# Shaping a Minibinder Against a Flagellar Brake Protein

The target is a flagellar brake protein from Aliivibrio. The site considered here spans several strands, their neighboring loops and a helical segment, and the binder is a helical miniprotein of 87 residues.

Target sequence: MTSVSLSTDQNVLNKMDIGSRVIIEVTCPNGQSAQANSQLIGFKKGHYVFIEYPSSPPLEFNKIYLEGADVTFRAITNTTHCDVIAFKTTIHSVIYRPMEMICLHAPSSITMKPIRTHRRIESKFSCNLSVNEQNLTGVMRDFSFGGCAIALPSKLSPDSLLNKKIALTIEIESLEPISVRGEIKNIDVKESQSKIGVMFDTDGISESELQTLHHQCVLKGWDKQ

Starting binder: HSLMQRLAILERYVANAPNDDAAVFFVKVAIENVADEFGIDLDDPDSRADGGDPALRAAAREQLRSMRSKTDSPRARQLVDDFLRRL

Backbone model:
Amino acid sequence: MTSVSLSTDQNVLNKMDIGSRVIIEVTCPNGQSAQANSQLIGFKKGHYVFIEYPSSPPLEFNKIYLEGADVTFRAITNTTHCDVIAFKTTIHSVIYRPMEMICLHAPSSITMKPIRTHRRIESKFSCNLSVNEQNLTGVMRDFSFGGCAIALPSKLSPDSLLNKKIALTIEIESLEPISVRGEIKNIDVKESQSKIGVMFDTDGISESELQTLHHQCVLKGWDKQ
Amino acid sequence: HSLMQRLAILERYVANAPNDDAAVFFVKVAIENVADEFGIDLDDPDSRADGGDPALRAAAREQLRSMRSKTDSPRARQLVDDFLRRL
Repeated sequence: MTSVSLSTDQNVLNKMDIGSRVIIEVTCPNGQSAQANSQLIGFKKGHYVFIEYPSSPPLEFNKIYLEGADVTFRAITNTTHCDVIAFKTTIHSVIYRPMEMICLHAPSSITMKPIRTHRRIESKFSCNLSVNEQNLTGVMRDFSFGGCAIALPSKLSPDSLLNKKIALTIEIESLEPISVRGEIKNIDVKESQSKIGVMFDTDGISESELQTLHHQCVLKGWDKQ
Repeated sequence: HSLMQRLAILERYVANAPNDDAAVFFVKVAIENVADEFGIDLDDPDSRADGGDPALRAAAREQLRSMRSKTDSPRARQLVDDFLRRL
């Protein structure tokens, strides 16, 4: 699906900072597909985009197979609106010295899609919760800039937990878990499950951590498209 | 593969589930993750896996069987058995 904005203007790449997080999805010649986290090194507009070789690459990443592979590139801009830059291209080469890098062909077109910070994004992140010295497990069903909803297989007692501080650890495969602090603002108990609404503390999650959650949802196909 | 890492986390949750409802809850979450990967619409009872990486699908089947073995919950086991027919 084409984004809100499609551009052939290579100056859109300027919206990314050196070192910004990039997610690539590679289709290897043997038909295997794999995604990896990387960082932007730089670009020469109209010619190449350079990224670091992933430090924890999936097993499917065989350096011999990468040259010529199809790649979907996604990154979040350095603007306050956290737009997504995306494009498809192919890997030109893998560079080994002075450091390991992947050289991509410059894209022919670049998609830029705004992320609206007030909308709730559906998710399936596993998470651990700590409240009143209890440790619980659940699934984050959605999140926004200011909060999230977590489903748990436990009947919670609203009287004892409403407005309590909560610590969350969001488990994201291949990445360091994200620690979040917040406050429980609503509890809905049905049968043997509970759904809690959490409002994030002001410094309870960073903008870059929220961007990571958004990016992971897009990659996993969890967002509504 | 990220699916397999997510399933490993969920298997740990199923193994440590304190009761039948918790086991069912986390098994349902695991099924959702696999269904998303292989394009299975859980709301359509005729929807089945169509295509995808055969090696990944085989690995997911084995992980779901392992998860099934980590619980005594008949309901959770039945959910896995029913879903495996569609995968």

All structures and effects on binding are computed rather than measured. Each trial mutates the parent, meaning the best binder design so far.

## The first and second helices

Trial 1 evaluates V to I at position 27, in helix 2, and the predicted effect on binding is neutral. The side chain grows by one carbon, but neither version docks convincingly. The parent stays.

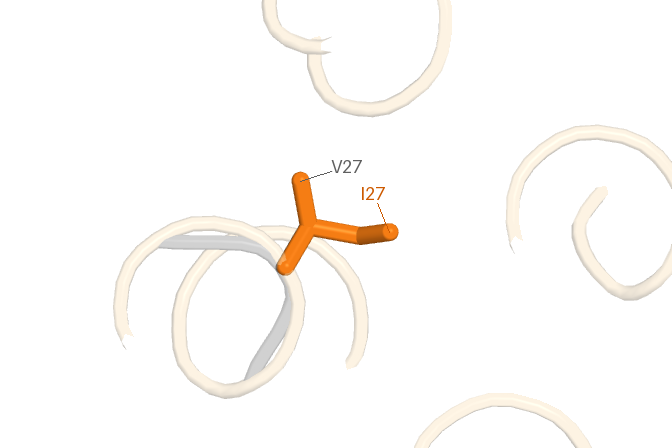
V to I at position 27, old binder overlaid on the new pose, with the old side chain gray and the new orange; target residues, blue in other close-ups, are too distant to appear. Each close-up shows one of several predicted models, with close polar atoms joined by dashes; the text counts only contacts that most of the models share.

Trial 2 combines R to E at position 6, in helix 1, with F to Q at position 25, in helix 2, and predicted binding is impaired. A charge reverses and an aromatic ring disappears, but there is no reliable pose to show which matters. Neither mutation is kept.

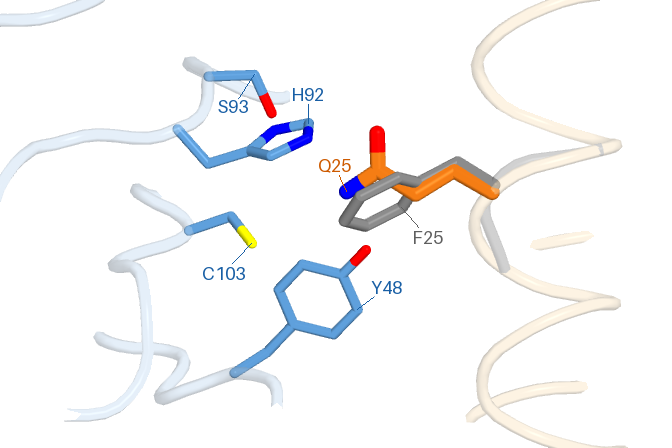
F to Q at position 25, old binder overlaid on the new pose, with target Y48, H92, S93 and C103.

Trial 3, D to Q at position 21 in helix 2, gives a weaker predicted binder than the parent. A short acid becomes a longer amide, but docking remains too uncertain to explain the loss. The aspartate stays.

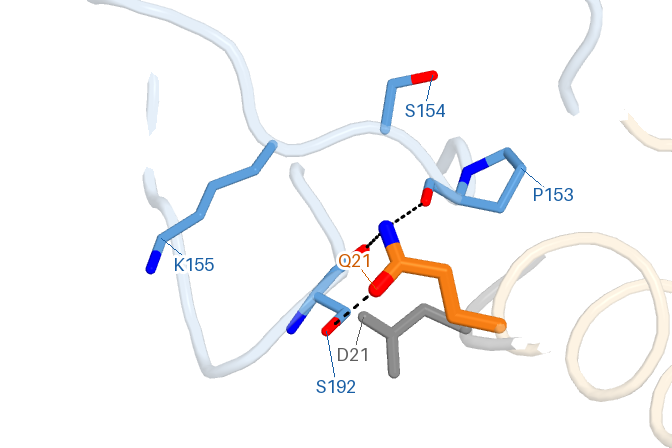
D to Q at position 21, with target P153, S154, K155 and S192.

Bearing L to Y at position 10 and N to H at position 33, the trial 4 binder is expected to bind more strongly. A defined pose now emerges. From helix 1, binder Y10 hydrogen bonds to the backbone of target K124 and rests against target V139. From helix 2, binder H33 lies against target K124 and W222. Rings with polar edges plausibly suit this mixture of exposed backbone and nonpolar surface, although neither mutation can be credited alone. This variant becomes the parent.

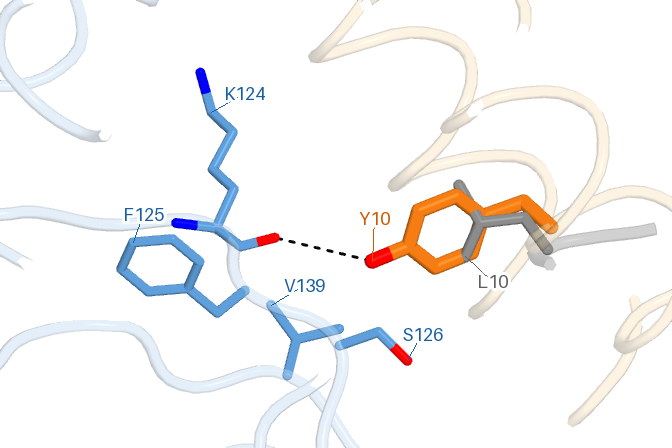
L to Y at position 10, with target K124, F125, S126 and V139.

## The face of helix 2

Following F to L at position 26 in trial 5, the binder is predicted to bind far less tightly. Binder F26 sits against target T137 and P153, whereas the leucine variant has no dependable pose. Leucine is also hydrophobic, so the ring's flat shape or reach probably matters. Phenylalanine stays.

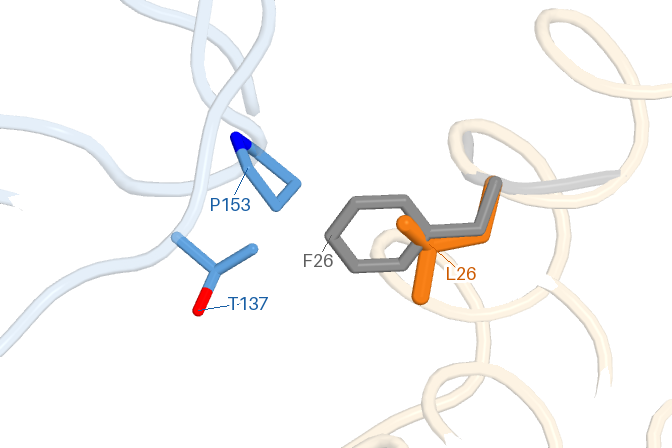
F to L at position 26, overlaid on the parent's pose, with target T137 and P153.

In trial 6, modelling suggests that D to H at position 21 leaves affinity far lower than before. Binder D21 touches target loop residue S192, and with histidine the docking becomes uncertain. Given the glutamine result, a short or acidic side chain may fit best. The mutation is dropped.

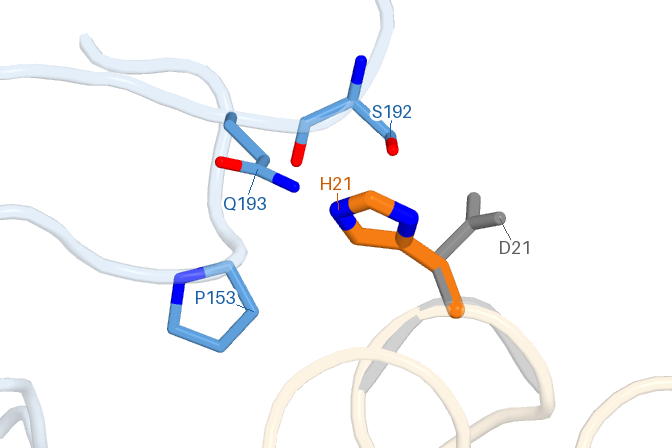
D to H at position 21, overlaid on the parent's pose, with target P153, S192 and Q193.

Trial 7 evaluates E to M at position 32 with D to E at position 36, and the prediction is strongly unfavorable. In the parent, E32 forms a salt bridge with target R141 and leans on target K124, while binder D36 pairs with that same lysine. The variant cannot be placed reliably and is discarded. Methionine removes one charge and glutamate extends the reach of the other, and either could upset the pairing.

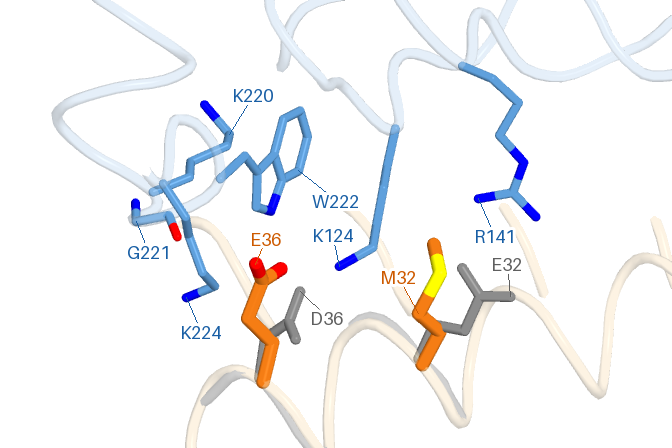
E to M at position 32 and D to E at position 36, overlaid on the parent's pose, with target residues including K124, R141 and W222.

Trial 8 makes E to D at position 32 and D to F at position 36, and computed binding is severely impaired. The pose that held those salt bridges again becomes uncertain. Both double mutants retain an acid, suggesting that this basic patch needs correctly placed charges, although the positions are not tested separately. The parent stays.

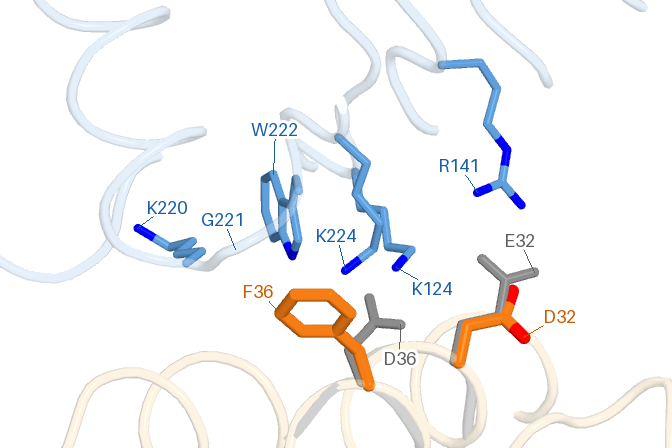
E to D at position 32 and D to F at position 36, overlaid on the parent's pose, with target residues including K124, R141 and W222.

## The tip of helix 1 and the supporting helix

Trial 9, S to I at position 2, yields a weaker predicted binder than the parent. Binder S2 nestles against target E173 and hydrogen bonds to it, while the variant lacks a settled pose. Isoleucine has no hydroxyl, and its nonpolar bulk probably suits a carboxylate poorly. Serine is retained.

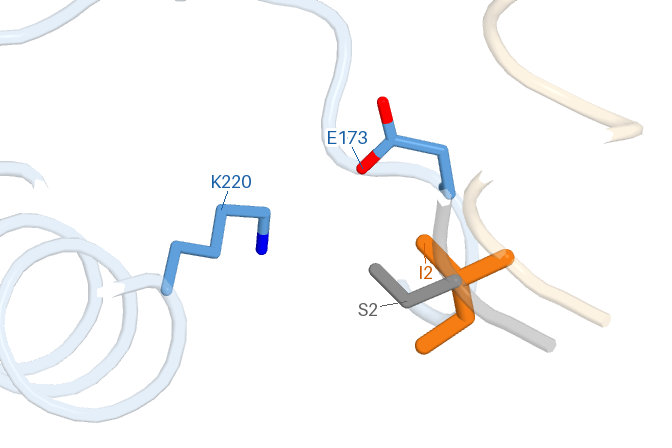
S to I at position 2, with target E173 and K220.

Carrying M to I at position 67, the trial 10 binder is modelled as binding more strongly. This helix 3 position makes no persistent target contact before or after, so contacts do not explain the gain. An effect on the binder's own packing is possible. The variant becomes the parent.

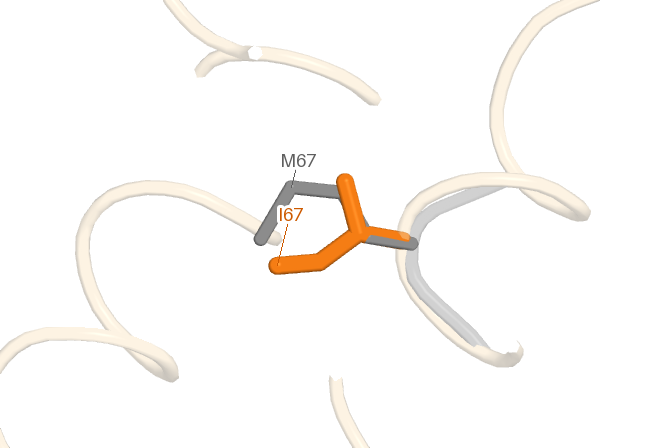
M to I at position 67, old binder overlaid on the new pose, with no target residue near enough to draw.

## Along the paired binding helices

Following R to A at position 6 and F to W at position 26 in trial 11, the binder is expected to bind far less tightly. Binder R6 forms a salt bridge with target E173, which alanine only grazes. Tryptophan keeps the contacts with target T137 and P153 and adds G138 and V139, but binder S2 and Q5 lose their hydrogen bonds to target E173 and S174. The missing bridge, the larger ring or both may unsettle helix 1. Wider contact at one position can thus accompany a poorer interface overall. Neither mutation is kept.

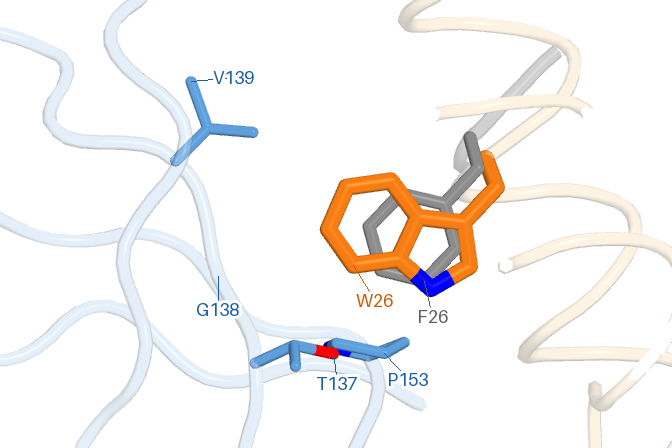
F to W at position 26, with target T137, G138, V139 and P153.

In trial 12, modelling suggests that D to E at position 21 with F to Y at position 26 lowers affinity. Binder E21 adds a hydrogen bond to its contact with target S192. Binder Y26 remains against target P153 and now hydrogen bonds to the side chain and backbone of target T137. These gains do not explain the decline, though new hydrogen bonds need not repay the cost of taking polar groups out of water. The parent stays.

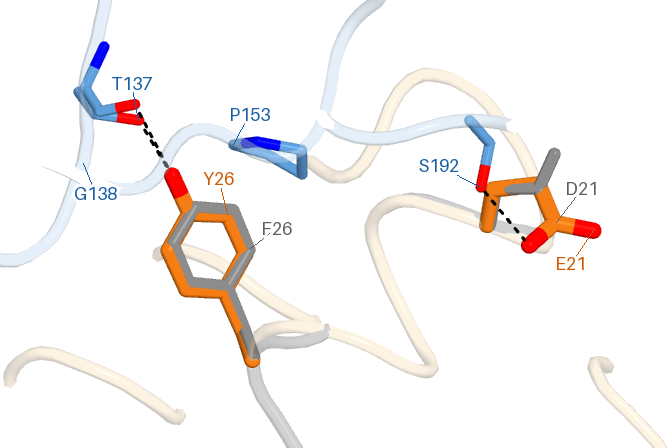
D to E at position 21 and F to Y at position 26, old binder overlaid on the new pose, with target T137, G138, P153 and S192.

Trial 13 evaluates Q to H at position 5 with R to D at position 6, and the prediction is neutral. Binder H5 still touches target E173 but loses glutamine's hydrogen bond to target S174. Binder R6 pairs with target E173 while lying near the like charge of target K220, and aspartate pairs with that lysine instead. Binder S2 rearranges its hydrogen bonds, and binder Y10 gains one to the target K124 backbone, which the current parent lacks. Gains and losses seem to cancel, and the parent stays.

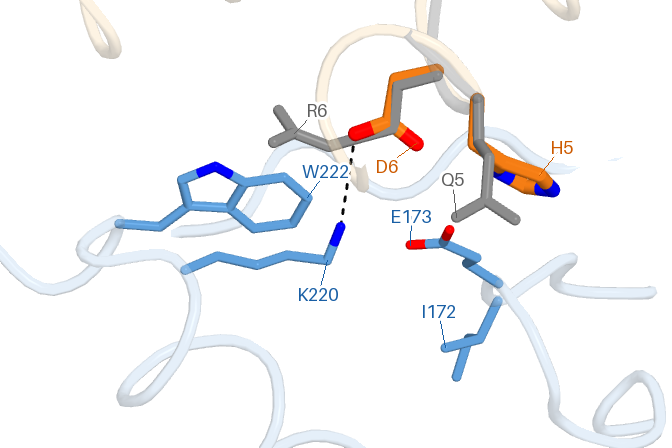
Q to H at position 5 and R to D at position 6, old binder overlaid on the new pose, with target I172, E173, K220 and W222.

Trial 14 pairs A to R at position 8 with Y to F at position 13, both in helix 1, and predicted binding is impaired. Neither residue at position 8 engages the target steadily. Phenylalanine preserves tyrosine's contact with target T137 but loses its hydrogen bond to target S126. That loss is a plausible cause, although an indirect effect of arginine cannot be excluded. Both are dropped.

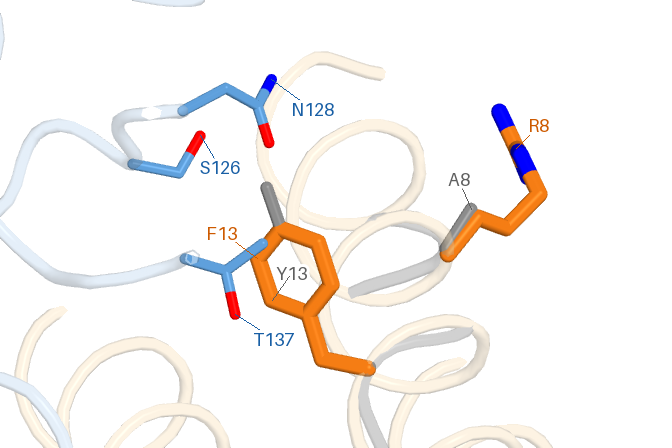
A to R at position 8 and Y to F at position 13, old binder overlaid on the new pose, with target S126, N128 and T137.

Trial 15, Y to N at position 13, gives a far stronger predicted binder than the parent. Asparagine gives up the contact with target T137 but keeps the hydrogen bond to target S126. Meanwhile, binder Y10 settles against that serine and gains hydrogen bonds to the target backbone at K124 and S126. The smaller polar residue probably lets its neighbor seat more closely. This variant becomes the parent.

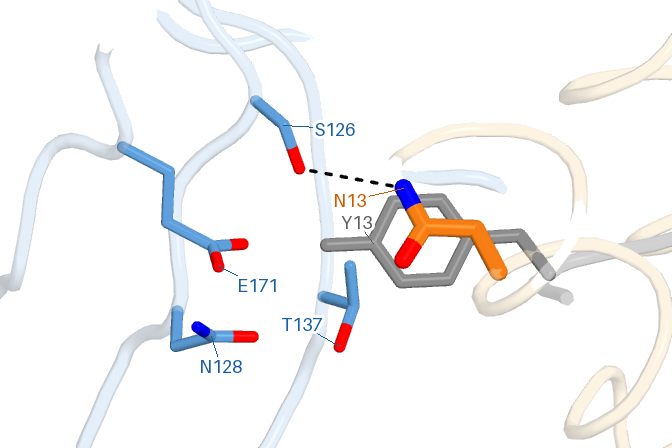
Y to N at position 13, with target S126, N128, T137 and E171.

Bearing V to I at position 27 and H to I at position 33, the trial 16 binder is predicted to bind with about unchanged strength. Position 27 still has no lasting target contact. Binder I33 stays against target K124 but loses histidine's hydrogen bond to that residue's backbone and its contact with target W222. Binder F26 now reaches target V139, perhaps compensating. The parent stays.

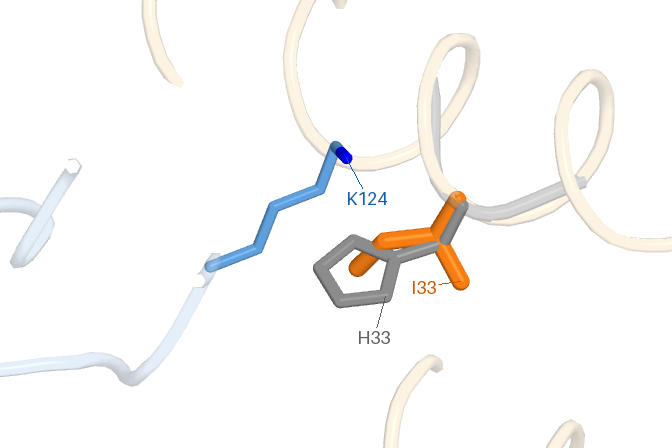
H to I at position 33, old binder overlaid on the new pose, with target K124.

## The assembled interface

The best design comes from trial 15 and carries L to Y at position 10, Y to N at position 13, N to H at position 33 and M to I at position 67. Its interface is confidently modelled, and its predicted binding is far better than the starting design's.

Final binder: HSLMQRLAIYERNVANAPNDDAAVFFVKVAIEHVADEFGIDLDDPDSRADGGDPALRAAAREQLRSIRSKTDSPRARQLVDDFLRRL

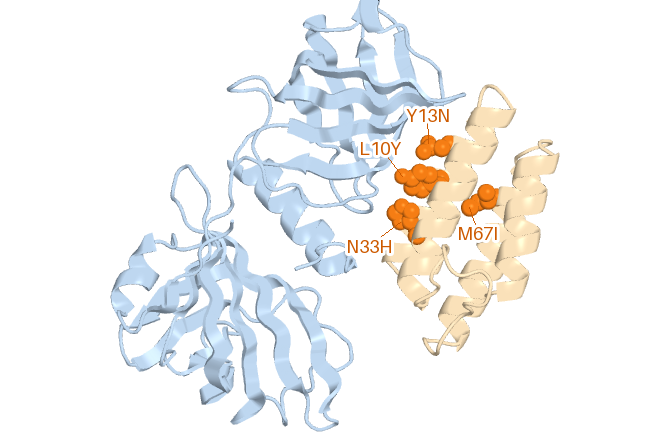
The final complex, with the target pale blue, the binder pale orange and side chains that differ from the start as orange spheres.

On binder helix 1, the predictions favor tyrosine at position 10 to engage the target backbone at K124 and S126, supported by a compact hydrogen-bonding residue at position 13. Polar binder residues S2, Q5, R6 and R12 meet the target stretch from E171 to S174, although histidine at 5 with aspartate at 6 is tolerated.

On helix 2, they favor phenylalanine at position 26, which joins binder A22, F25 and V29 in a nonpolar face over target T137, V139 and P153. They also favor aspartate at 21, and glutamate at 32 with aspartate at 36 opposite target R141 and K124. Position 33 accepts histidine, or isoleucine when accompanied by isoleucine at 27. Away from the interface, isoleucine is preferred to methionine at 67.

The predictions argue against nonpolar bulk at position 2, longer side chains at 21, replacing the phenyl ring at 26, or disturbing the acid pair at 32 and 36.